Target, DUF4388 domain-containing protein from unclassified Diapherotrites: MQLVEGRVVEQGMSLAEHDFSDRMIELIKTKFSGYVNLTIQGFDGLEEGTLIFREGKIIASGYEYLKYGISVNGNSAIAQTFNSAAAENGVFDIISFRPTDAELTIAVNPKIRLNVDVSAGDIKKLTKTKFNPAYARKVLSMVMKSSSHRGEIMKKLGLGEMG
Starting design, a minibinder of two main helices: MSFKEQRKELIDELQDLGPKAAAFGKDAVELWRVIAKALKIVRFKIGPKLEDAEDDDDLDEEEKEEIKELLKEAKKEVKEIKKKLKKLEKKAN

Predicted complex (target, then binder):
């Protein structure tokens, strides 16, 4: 994911010391434009989630499973980001930029756009009280199955793959 | 060693350090800050500059120099992570 550079508002905010969802609600209520980047130790290695804000709405999200080099985008990414915000070990950064920089970020990474912008009232539905590794494992499994559908090469070689 | 290989090696080192940092819980907050800083350099500053290059020869001299400086910065942060981790491990023993 390519991010437009911005101004650091907060750096290294610990999940152990700060409520992630409360801070996101505050950003929405203040009409924030910028991004939040969350880094955690996930179920199998480092994981990193990004939320893009424009004028108090979360408009996009990307999520990466760094060990596997696999990304998910959009609605799956924001759901995984809030799941990971319940982890014991992690930090997040808040970087401000202009509303037009949010649009530029989406233009360069169109897959990260959410189907529907997220407002303060939606945060409660996304918020988790406990990190759920089964959710992350399920999402990663689905993406890895899609990636391993390059097993089309195996089908071309006559090995046949059963679904 | 190519820039892509150096970047991958740094990501692999950070992957090894993550679980070790997690073992210290809230005592490792500052360590997590440095891990996140190093990841930002490697993923968001170096990654995009390498996206369209097949190898280092596809980069001009200015691009190469920028990437070298970013790799040097990331390696410095990884060294700092290892130093902080050793201090935490000594206190636990």
């Amino acid at each position: 994911m390519q991010l437009v550079e911005g101004r650091v508002v907060e750096q290294g905010m610990s999940l152990a010391e700060h409520d992630f969802s409360d801070r996101m609600i505050e950003l929405i209520k203040t009409k924030f434009s910028g991004y939040v980047n969350l880094t955690i130790q996930g179920f199998d290695g480092l994981e990193e989630g990004t939320l893009i804000f424009r004028e108090g709405k979360i408009i996009a999200s990307g999520y990466e499973y760094l060990k596997y080099g696999i990304s998910v985008n959009g609605n799956s990414a924001i759901a995984q980001t809030f799941n990971s915000a319940a982890a014991e070990n992690g930090v997040f950064d808040i970087i401000s930029f202009r509303p037009t920089d949010a649009e530029l970020t989406i233009a360069v990474n169109p897959k990260i756009r959410l189907n529907v912008d997220v407002s303060a009232g939606d945060i409660k539905k996304l918020t988790k009280t406990k990190f759920n590794p089964a959710y992350a494992r399920k999402v990663l499994s689905m993406v890895m199955k899609s990636s391993s559908h390059r097993g089309e090469i195996m089908k071309k070689l006559g090995l046949g793959e059963m679904g | 060693m190519s820039f892509k290989e150096q970047r991958k090696e740094l990501i692999d080192e950070l992957q090894d350090l993550g679980p070790k940092a997690a073992a210290f819980g809230k005592d490792a907050v500052e360590l997590w800050r440095v891990i996140a800083k190093a990841l930002k350099i490697v993923r968001f500053k170096i990654g995009p500059k390498l996206e369209d290059a097949e190898d280092d020869d596809d980069l001009d001299e200015e691009e190469k120099e920028e990437i070298k400086e970013l790799l040097k910065e990331a390696k410095k942060e990884v060294k700092e992570i290892k130093k902080k981790l050793k201090k935490l491990e000594k206190k636990a023993n």

The structures and the effects of substitution described here are all computed by structure prediction, and no experiment has tested any of them.

### Gln15Tyr/Arg43Lys

The first variant changes Gln15 in the binder's first helix and Arg43 in its second, and its predicted effect is strongly negative, so the starting design remains the incumbent. There, Gln15 hydrogen-bonds to the backbone of the target's Leu46 and rests against Leu46, Leu66 and Lys67, while Arg43 forms salt bridges with the target's Glu48 and Glu64. The model places the variant too uncertainly for its new contacts to be read. Tyrosine is bulkier than glutamine and may not fit the same space, but the pair does not show which substitution matters more.

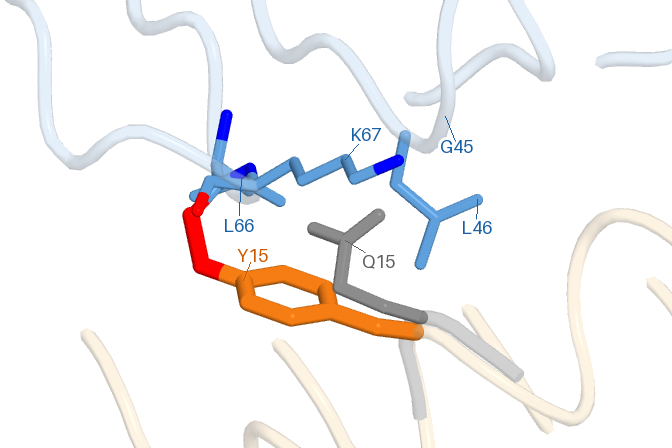
Gln15Tyr, with the old side chain in gray, the new one in orange and the target's Gly45, Leu46, Leu66 and Lys67 in blue. Only one of the repeated predictions is pictured each time, with dashes for its possible hydrogen bonds; a bond that most other predictions lack is treated as absent in the text.

### Gly18Leu/Trp32Phe

This variant, with one substitution in each helix, is predicted to weaken binding, and the incumbent stands. Leu18 gains contact with the target's Leu46, which Gly18 only grazes. Trp32 spans the target's Ile40, Gln41, Leu46 and Asn89, whereas Phe32 reaches only Asn89 and Val91. The binder also shifts on the target, and its Pro19 and Ala22 lose their contacts with Gln41. A likely reason is size: phenylalanine is smaller than tryptophan and covers less of this surface, although Gly18Leu may contribute to the shift.

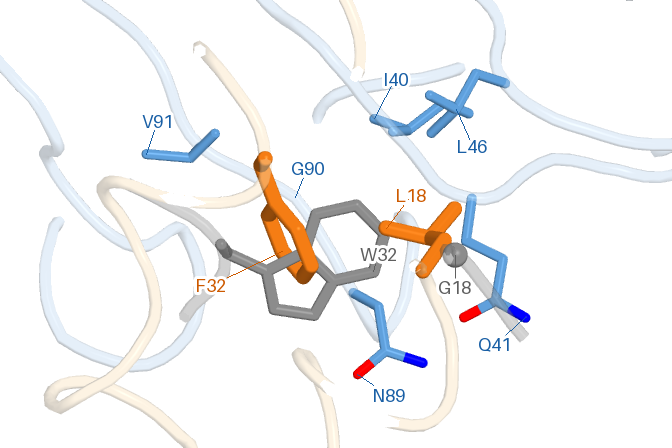
Trp32Phe and Gly18Leu beside the target's Ile40, Gln41, Leu46, Asn89, Gly90 and Val91.

### Ala22Leu/Glu51Ser

Here the predicted effect is close to nil, and the variant is not carried forward. Ala22, in the first helix, touches the target's Gln41 and Asn89, and Leu22 touches the same two residues. Glu51, late in the second helix, makes only slight contact with the target's Gln2, and Ser51 makes none that lasts. The unchanged result fits this picture: the larger side chain at 22 finds no new partner, and little is lost at 51.

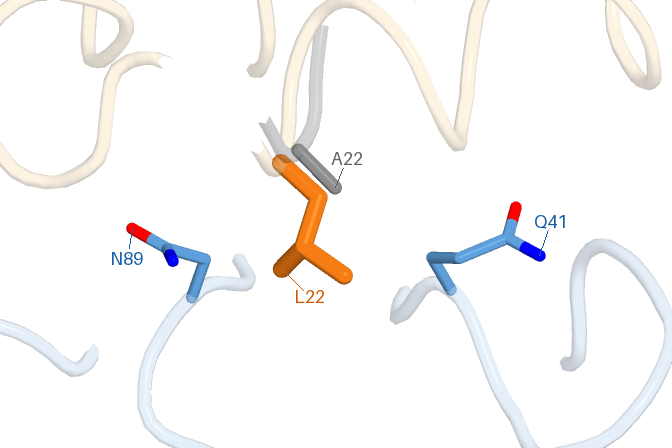
Ala22Leu beside the target's Gln41 and Asn89.

### Leu14Ala/Arg33Tyr

This pair is predicted to weaken binding, so the incumbent is kept. Arg33, in the second helix, hydrogen-bonds to the backbone of the target's Gly12; Tyr33 gives up that bond but rests against Gln11 and Gly12. Leu14, in the first helix, only brushes the target's Leu46, and Ala14 does the same. The contacts therefore offer no clear account of the loss, which could come from either substitution.

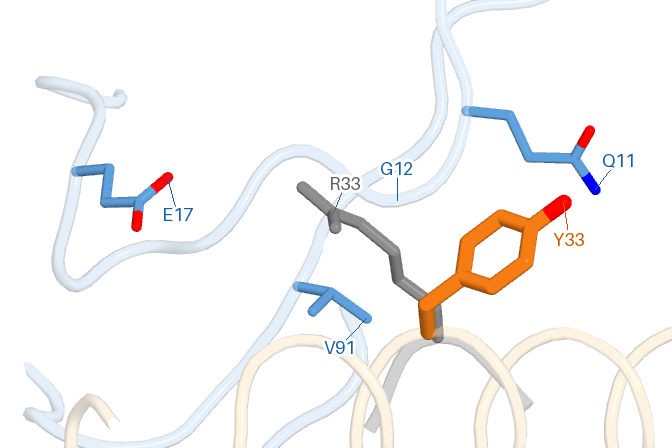
Arg33Tyr beside the target's Gln11, Gly12, Glu17 and Val91.

### Arg33Tyr/Phe44Tyr

Arg33Tyr returns, now with a second tyrosine further along the same helix, and the variant is predicted to bind about as well as the incumbent, which remains in place. Tyr33 again trades its hydrogen bond for contact with the target's Gln11 and Gly12. Phe44 lies against the target's Leu3 and Asn37; Tyr44 keeps Leu3, leaves Asn37 and hydrogen-bonds to Glu48. Tyrosine remains aromatic while adding a polar hydroxyl, which may be why gain and loss roughly cancel at position 44.

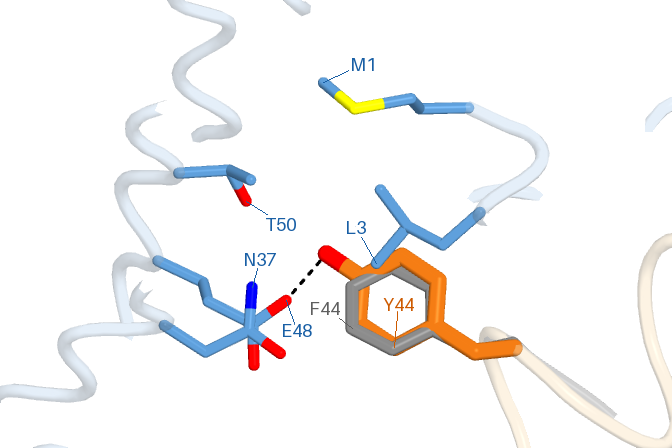
Phe44Tyr beside the target's Met1, Leu3, Asn37, Glu48 and Thr50.

### Gln15Asp/Gly25Ile

The predicted effect is negative, and large; the incumbent does not change. Gln15 is the first-helix residue bonded to the backbone of the target's Leu46, and Gly25 lies in the loop between the helices, just touching Asn89. The variant's placement is too uncertain to show what replaces these contacts. Asp15 is shorter than glutamine and negatively charged. That charge might be expected to suit the target's nearby Lys67, so charge alone does not explain the result, and Gly25Ile may share in it.

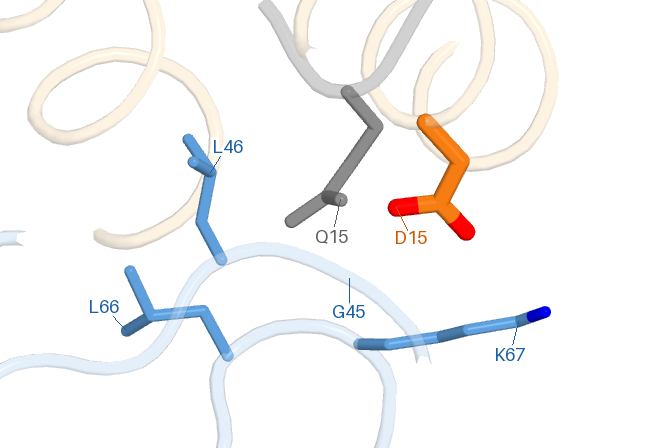
Gln15Asp beside the target's Gly45, Leu46, Leu66 and Lys67.

### Arg33Tyr/Arg43Tyr

With both second-helix arginines replaced by tyrosine, binding is predicted to weaken greatly, and the incumbent is retained. The binder moves on the target. Tyr33 now hydrogen-bonds to Asp93 and to the backbone of Gly12, but Tyr43 leaves the target's Glu48 and Glu64 for Lys67, Tyr68 and Gly69. Gln15 also loses its bond to the backbone of Leu46. Since Arg33Tyr also occurs in a variant with no net change, suspicion falls on Arg43Tyr, perhaps because tyrosine lacks the positive charge that pairs with the two glutamates.

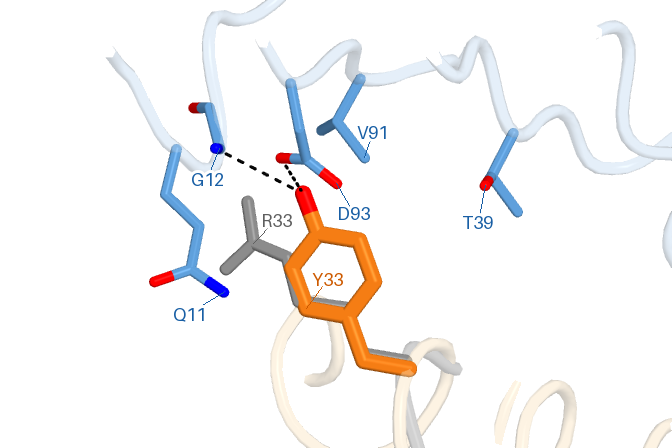
Arg33Tyr beside the target's Gln11, Gly12, Thr39, Val91 and Asp93, with the old binder laid onto the new pose.

### Ala22Val/Arg33Ala

This variant is predicted to strengthen binding and becomes the new incumbent. Val22 keeps contact with the target's Gln41 but not Asn89. Ala33 loses the hydrogen bond to the backbone of Gly12 and only skims Gln11, Gly12 and Val91. Elsewhere, the binder's Trp32 gains Val91 and Gln15 gains Gly45, while Leu39 leaves Leu46. The smaller Ala33 may leave more room for neighboring Trp32, though the gain belongs to the pair and cannot be divided.

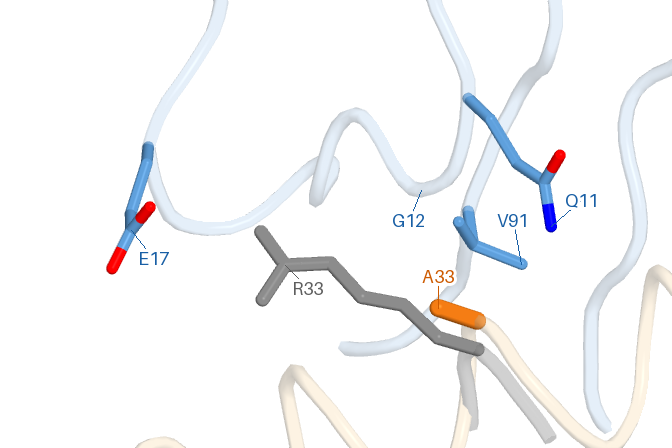
Arg33Ala beside the target's Gln11, Gly12, Glu17 and Val91.

### Val29Thr/Lys45Trp

Measured against the new incumbent, this pair has no appreciable predicted effect and is set aside. Val29, near the start of the second helix, rests against the target's Ser14, a contact that becomes slight with Thr29. Lys45, further along, hardly meets Glu5, whereas Trp45 lies against Leu3 and Glu5. The large aromatic ring does add contact, but that may only offset the loss at position 29.

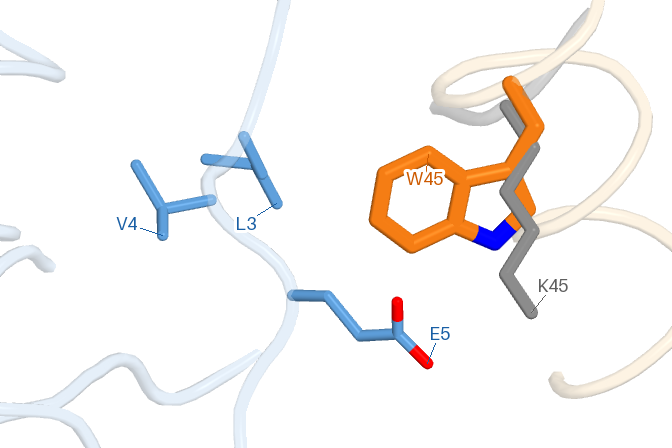
Lys45Trp beside the target's Leu3, Val4 and Glu5.

### Val29Leu/Ala36Asn

The predicted effect of these two second-helix substitutions is strongly negative, and the incumbent holds. Leu29 moves from the target's Ser14 to Glu17. Ala36 merely grazes Thr39, Val91 and Asp93, while Asn36 hydrogen-bonds to Thr39 and Asp93 and lies against Val91. On contacts alone the variant looks richer, so they do not explain its fall. It shows that added hydrogen bonds need not bring a better prediction.

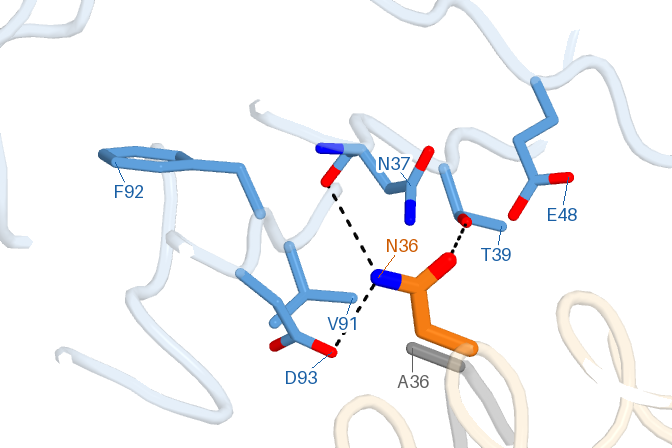
Ala36Asn beside the target's Asn37, Thr39, Glu48, Val91, Phe92 and Asp93.

### Gly25Pro/Leu39Tyr

This variant is predicted to bind far more weakly than the incumbent, which is unchanged. Pro25, in the loop, has no lasting contact with the target. Leu39, midway along the second helix, sits against Glu48 and Leu66; Tyr39 meets Thr39, Leu46 and Leu66. The binder shifts, and Val29 loses Ser14, Trp32 loses Val91 and Arg43 loses its packing against Glu48. Tyrosine's greater bulk may force part of this movement, but the loop proline could equally be responsible.

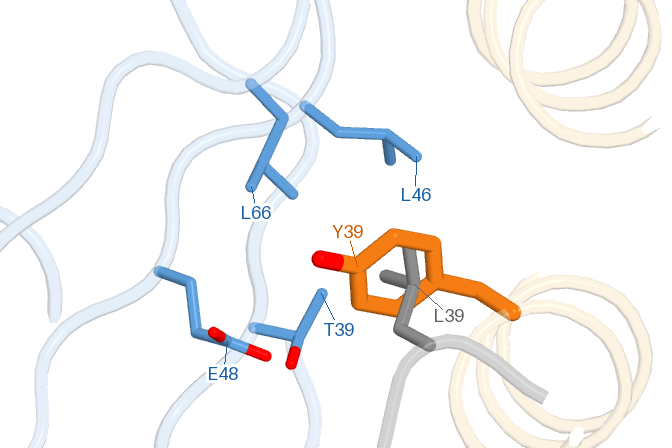
Leu39Tyr beside the target's Thr39, Leu46, Glu48 and Leu66.

### Ile11Phe/Lys37His

Again the predicted effect is negative by a wide margin, and the incumbent survives. Phe11, in the first helix, makes firmer contact with the target's Leu66 than Ile11 does. His37, in the second, touches Gln11 as lightly as Lys37. Meanwhile, Arg43 loses its packing against Glu48 and Glu64. The larger ring at position 11 may disturb its surroundings, so that one better contact costs others, though the pair leaves this unproven.

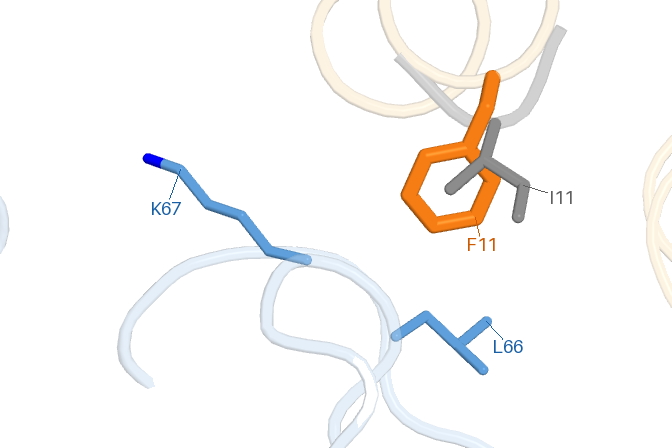
Ile11Phe beside the target's Leu66 and Lys67.

### Gln15Pro/Arg43Trp

Changing positions 15 and 43 together once more is predicted to weaken binding severely, and the incumbent stays. Before the change, Gln15 bonds to the backbone of the target's Leu46, and Arg43 bridges to Glu48 and Glu64. The variant's own placement is too unsure to describe. Neither new side chain can replace what is removed, since proline's cannot form a hydrogen bond and tryptophan carries no charge; which loss counts for more remains open.

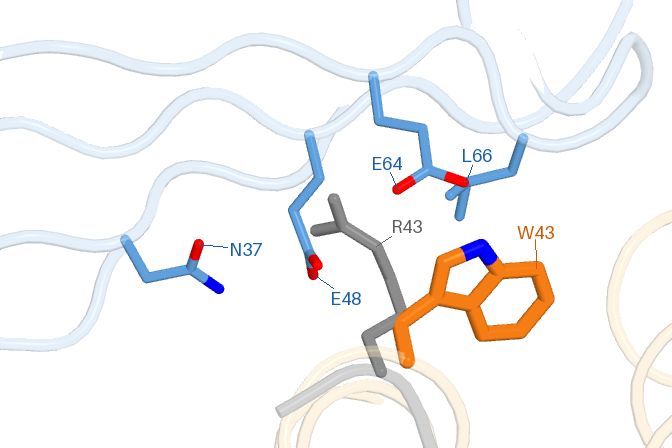
Arg43Trp beside the target's Asn37, Glu48, Glu64 and Leu66, with the variant laid onto the earlier design's pose.

### Pro19Ala/Arg43Gln

The predicted effect is positive, and this variant is the new incumbent. Ala19, in the first helix, only skims the target's Gln41, where Pro19 sits against it. Gln43 gives up both salt bridges and the contact with Glu48, yet hydrogen-bonds to Glu64 and stays against Leu66. Val22 gains Asn89, Ala36 gains Thr39, and Leu39 exchanges Glu48 for Leu46. Glutamine is polar and may serve Glu64 well enough without a charge, but Pro19Ala shares any credit.

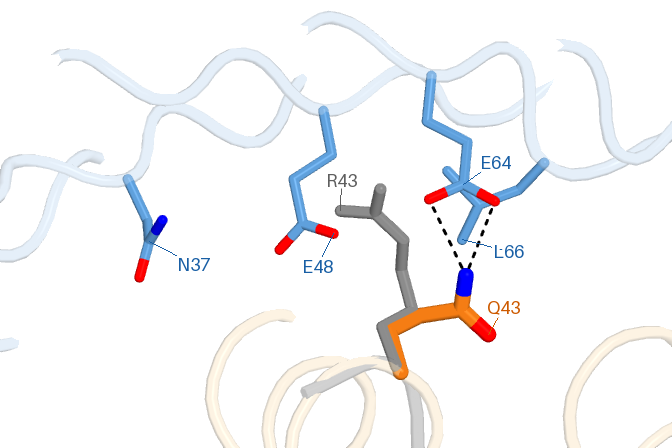
Arg43Gln beside the target's Asn37, Glu48, Glu64 and Leu66.

### Ala33Gly/Lys40Gln

Set against this latest incumbent, the variant is predicted to perform about equally, and it is not adopted. Gly33 brushes the target's Gln11, Gly12 and Val91 just as Ala33 does. Lys40, in the second helix, forms a salt bridge with Asp93, which Gln40 replaces with a hydrogen bond. A polar link to Asp93 thus persists without the charge, which may be why little changes.

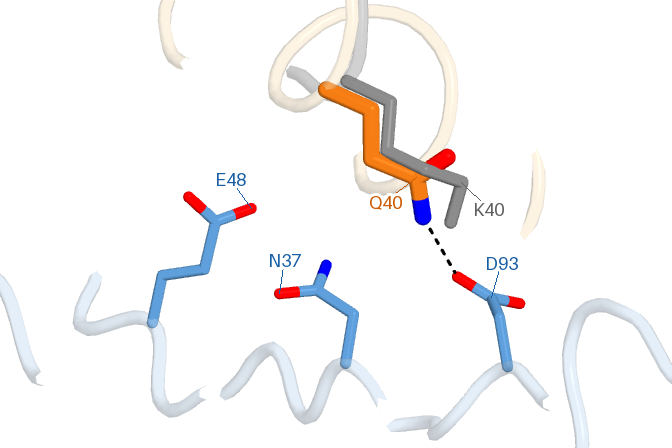
Lys40Gln beside the target's Asn37, Glu48 and Asp93.

### Gln15Asn/Leu39Val

This variant is predicted to strengthen binding and replaces the incumbent. Asn15 retains the hydrogen bond to the backbone of the target's Leu46 but drops the packing against Leu46 and Lys67. Val39 keeps Leu66 and takes Glu48 in place of Leu46, which the binder's Ile35 now contacts instead. Phe44 loses Asn37. Asparagine carries the same amide group as glutamine, which probably explains why the bond survives; the gain itself cannot be assigned to either substitution.

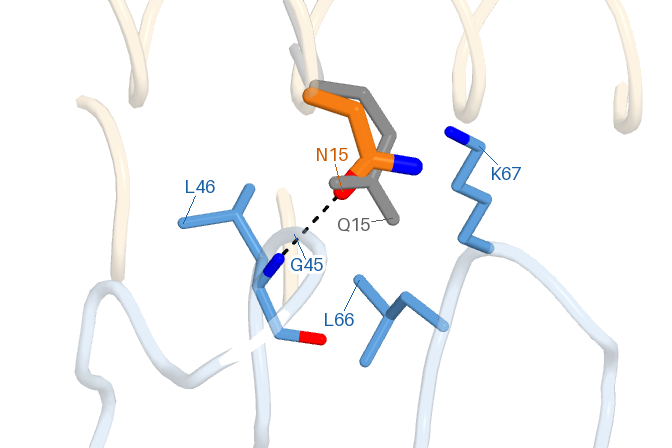
Gln15Asn beside the target's Gly45, Leu46, Leu66 and Lys67.

This last variant is the best design overall, with a predicted effect far more positive than that of the start: MSFKEQRKELIDELNDLGAKAVAFGKDAVELWAVIAKAVKIVQFKIGPKLEDAEDDDDLDEEEKEEIKELLKEAKKEVKEIKKKLKKLEKKAN

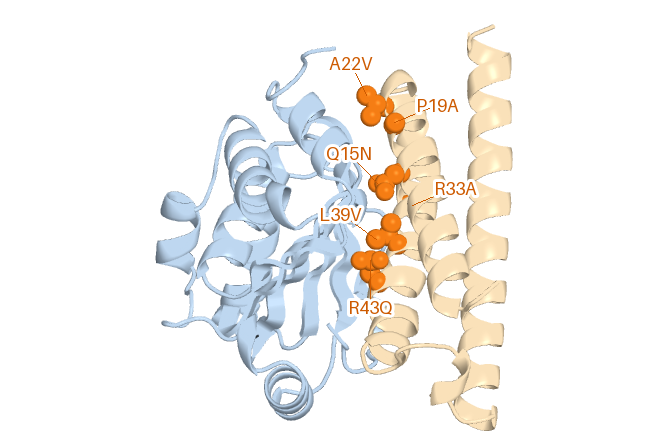
The whole final complex, with the target in pale blue, the binder in pale orange and the side chains that differ from the start as orange spheres.

### What this target wants from a binder

The predictions favor a binder whose second helix supplies a broad, mostly nonpolar face, with a few polar side chains at chosen points. Trp32 is its center, covering the target's Ile40, Gln41, Leu46, Asn89 and Val91; the one smaller replacement tried there does worse, though alongside Gly18Leu. Position 39 suits a modest aliphatic side chain against Leu66, while tyrosine appears only in a much weaker pair. Position 44 accepts either phenylalanine or tyrosine.

Position 15 calls for a side-chain amide that bonds to the backbone of Leu46. Glutamine and asparagine both do this, whereas tyrosine, aspartate and proline all occur in variants that fall sharply. Position 43 needs a polar partner for Glu64. Glutamine serves in an improved pair, so a full charge is not essential, but lysine, tyrosine and tryptophan all appear in large losses. At position 40, lysine or glutamine can answer Asp93.

Small side chains seem sufficient at position 33, where the arginine's hydrogen bond proves dispensable, and at position 36, where asparagine accompanies a steep decline. Position 22 tolerates alanine, valine or leucine. It seems wise to avoid extra bulk at position 11 and changes to Gly25, although every such trial includes a second substitution. Above all, a new contact is not a gain in itself: several variants add contacts and are still predicted to bind less well.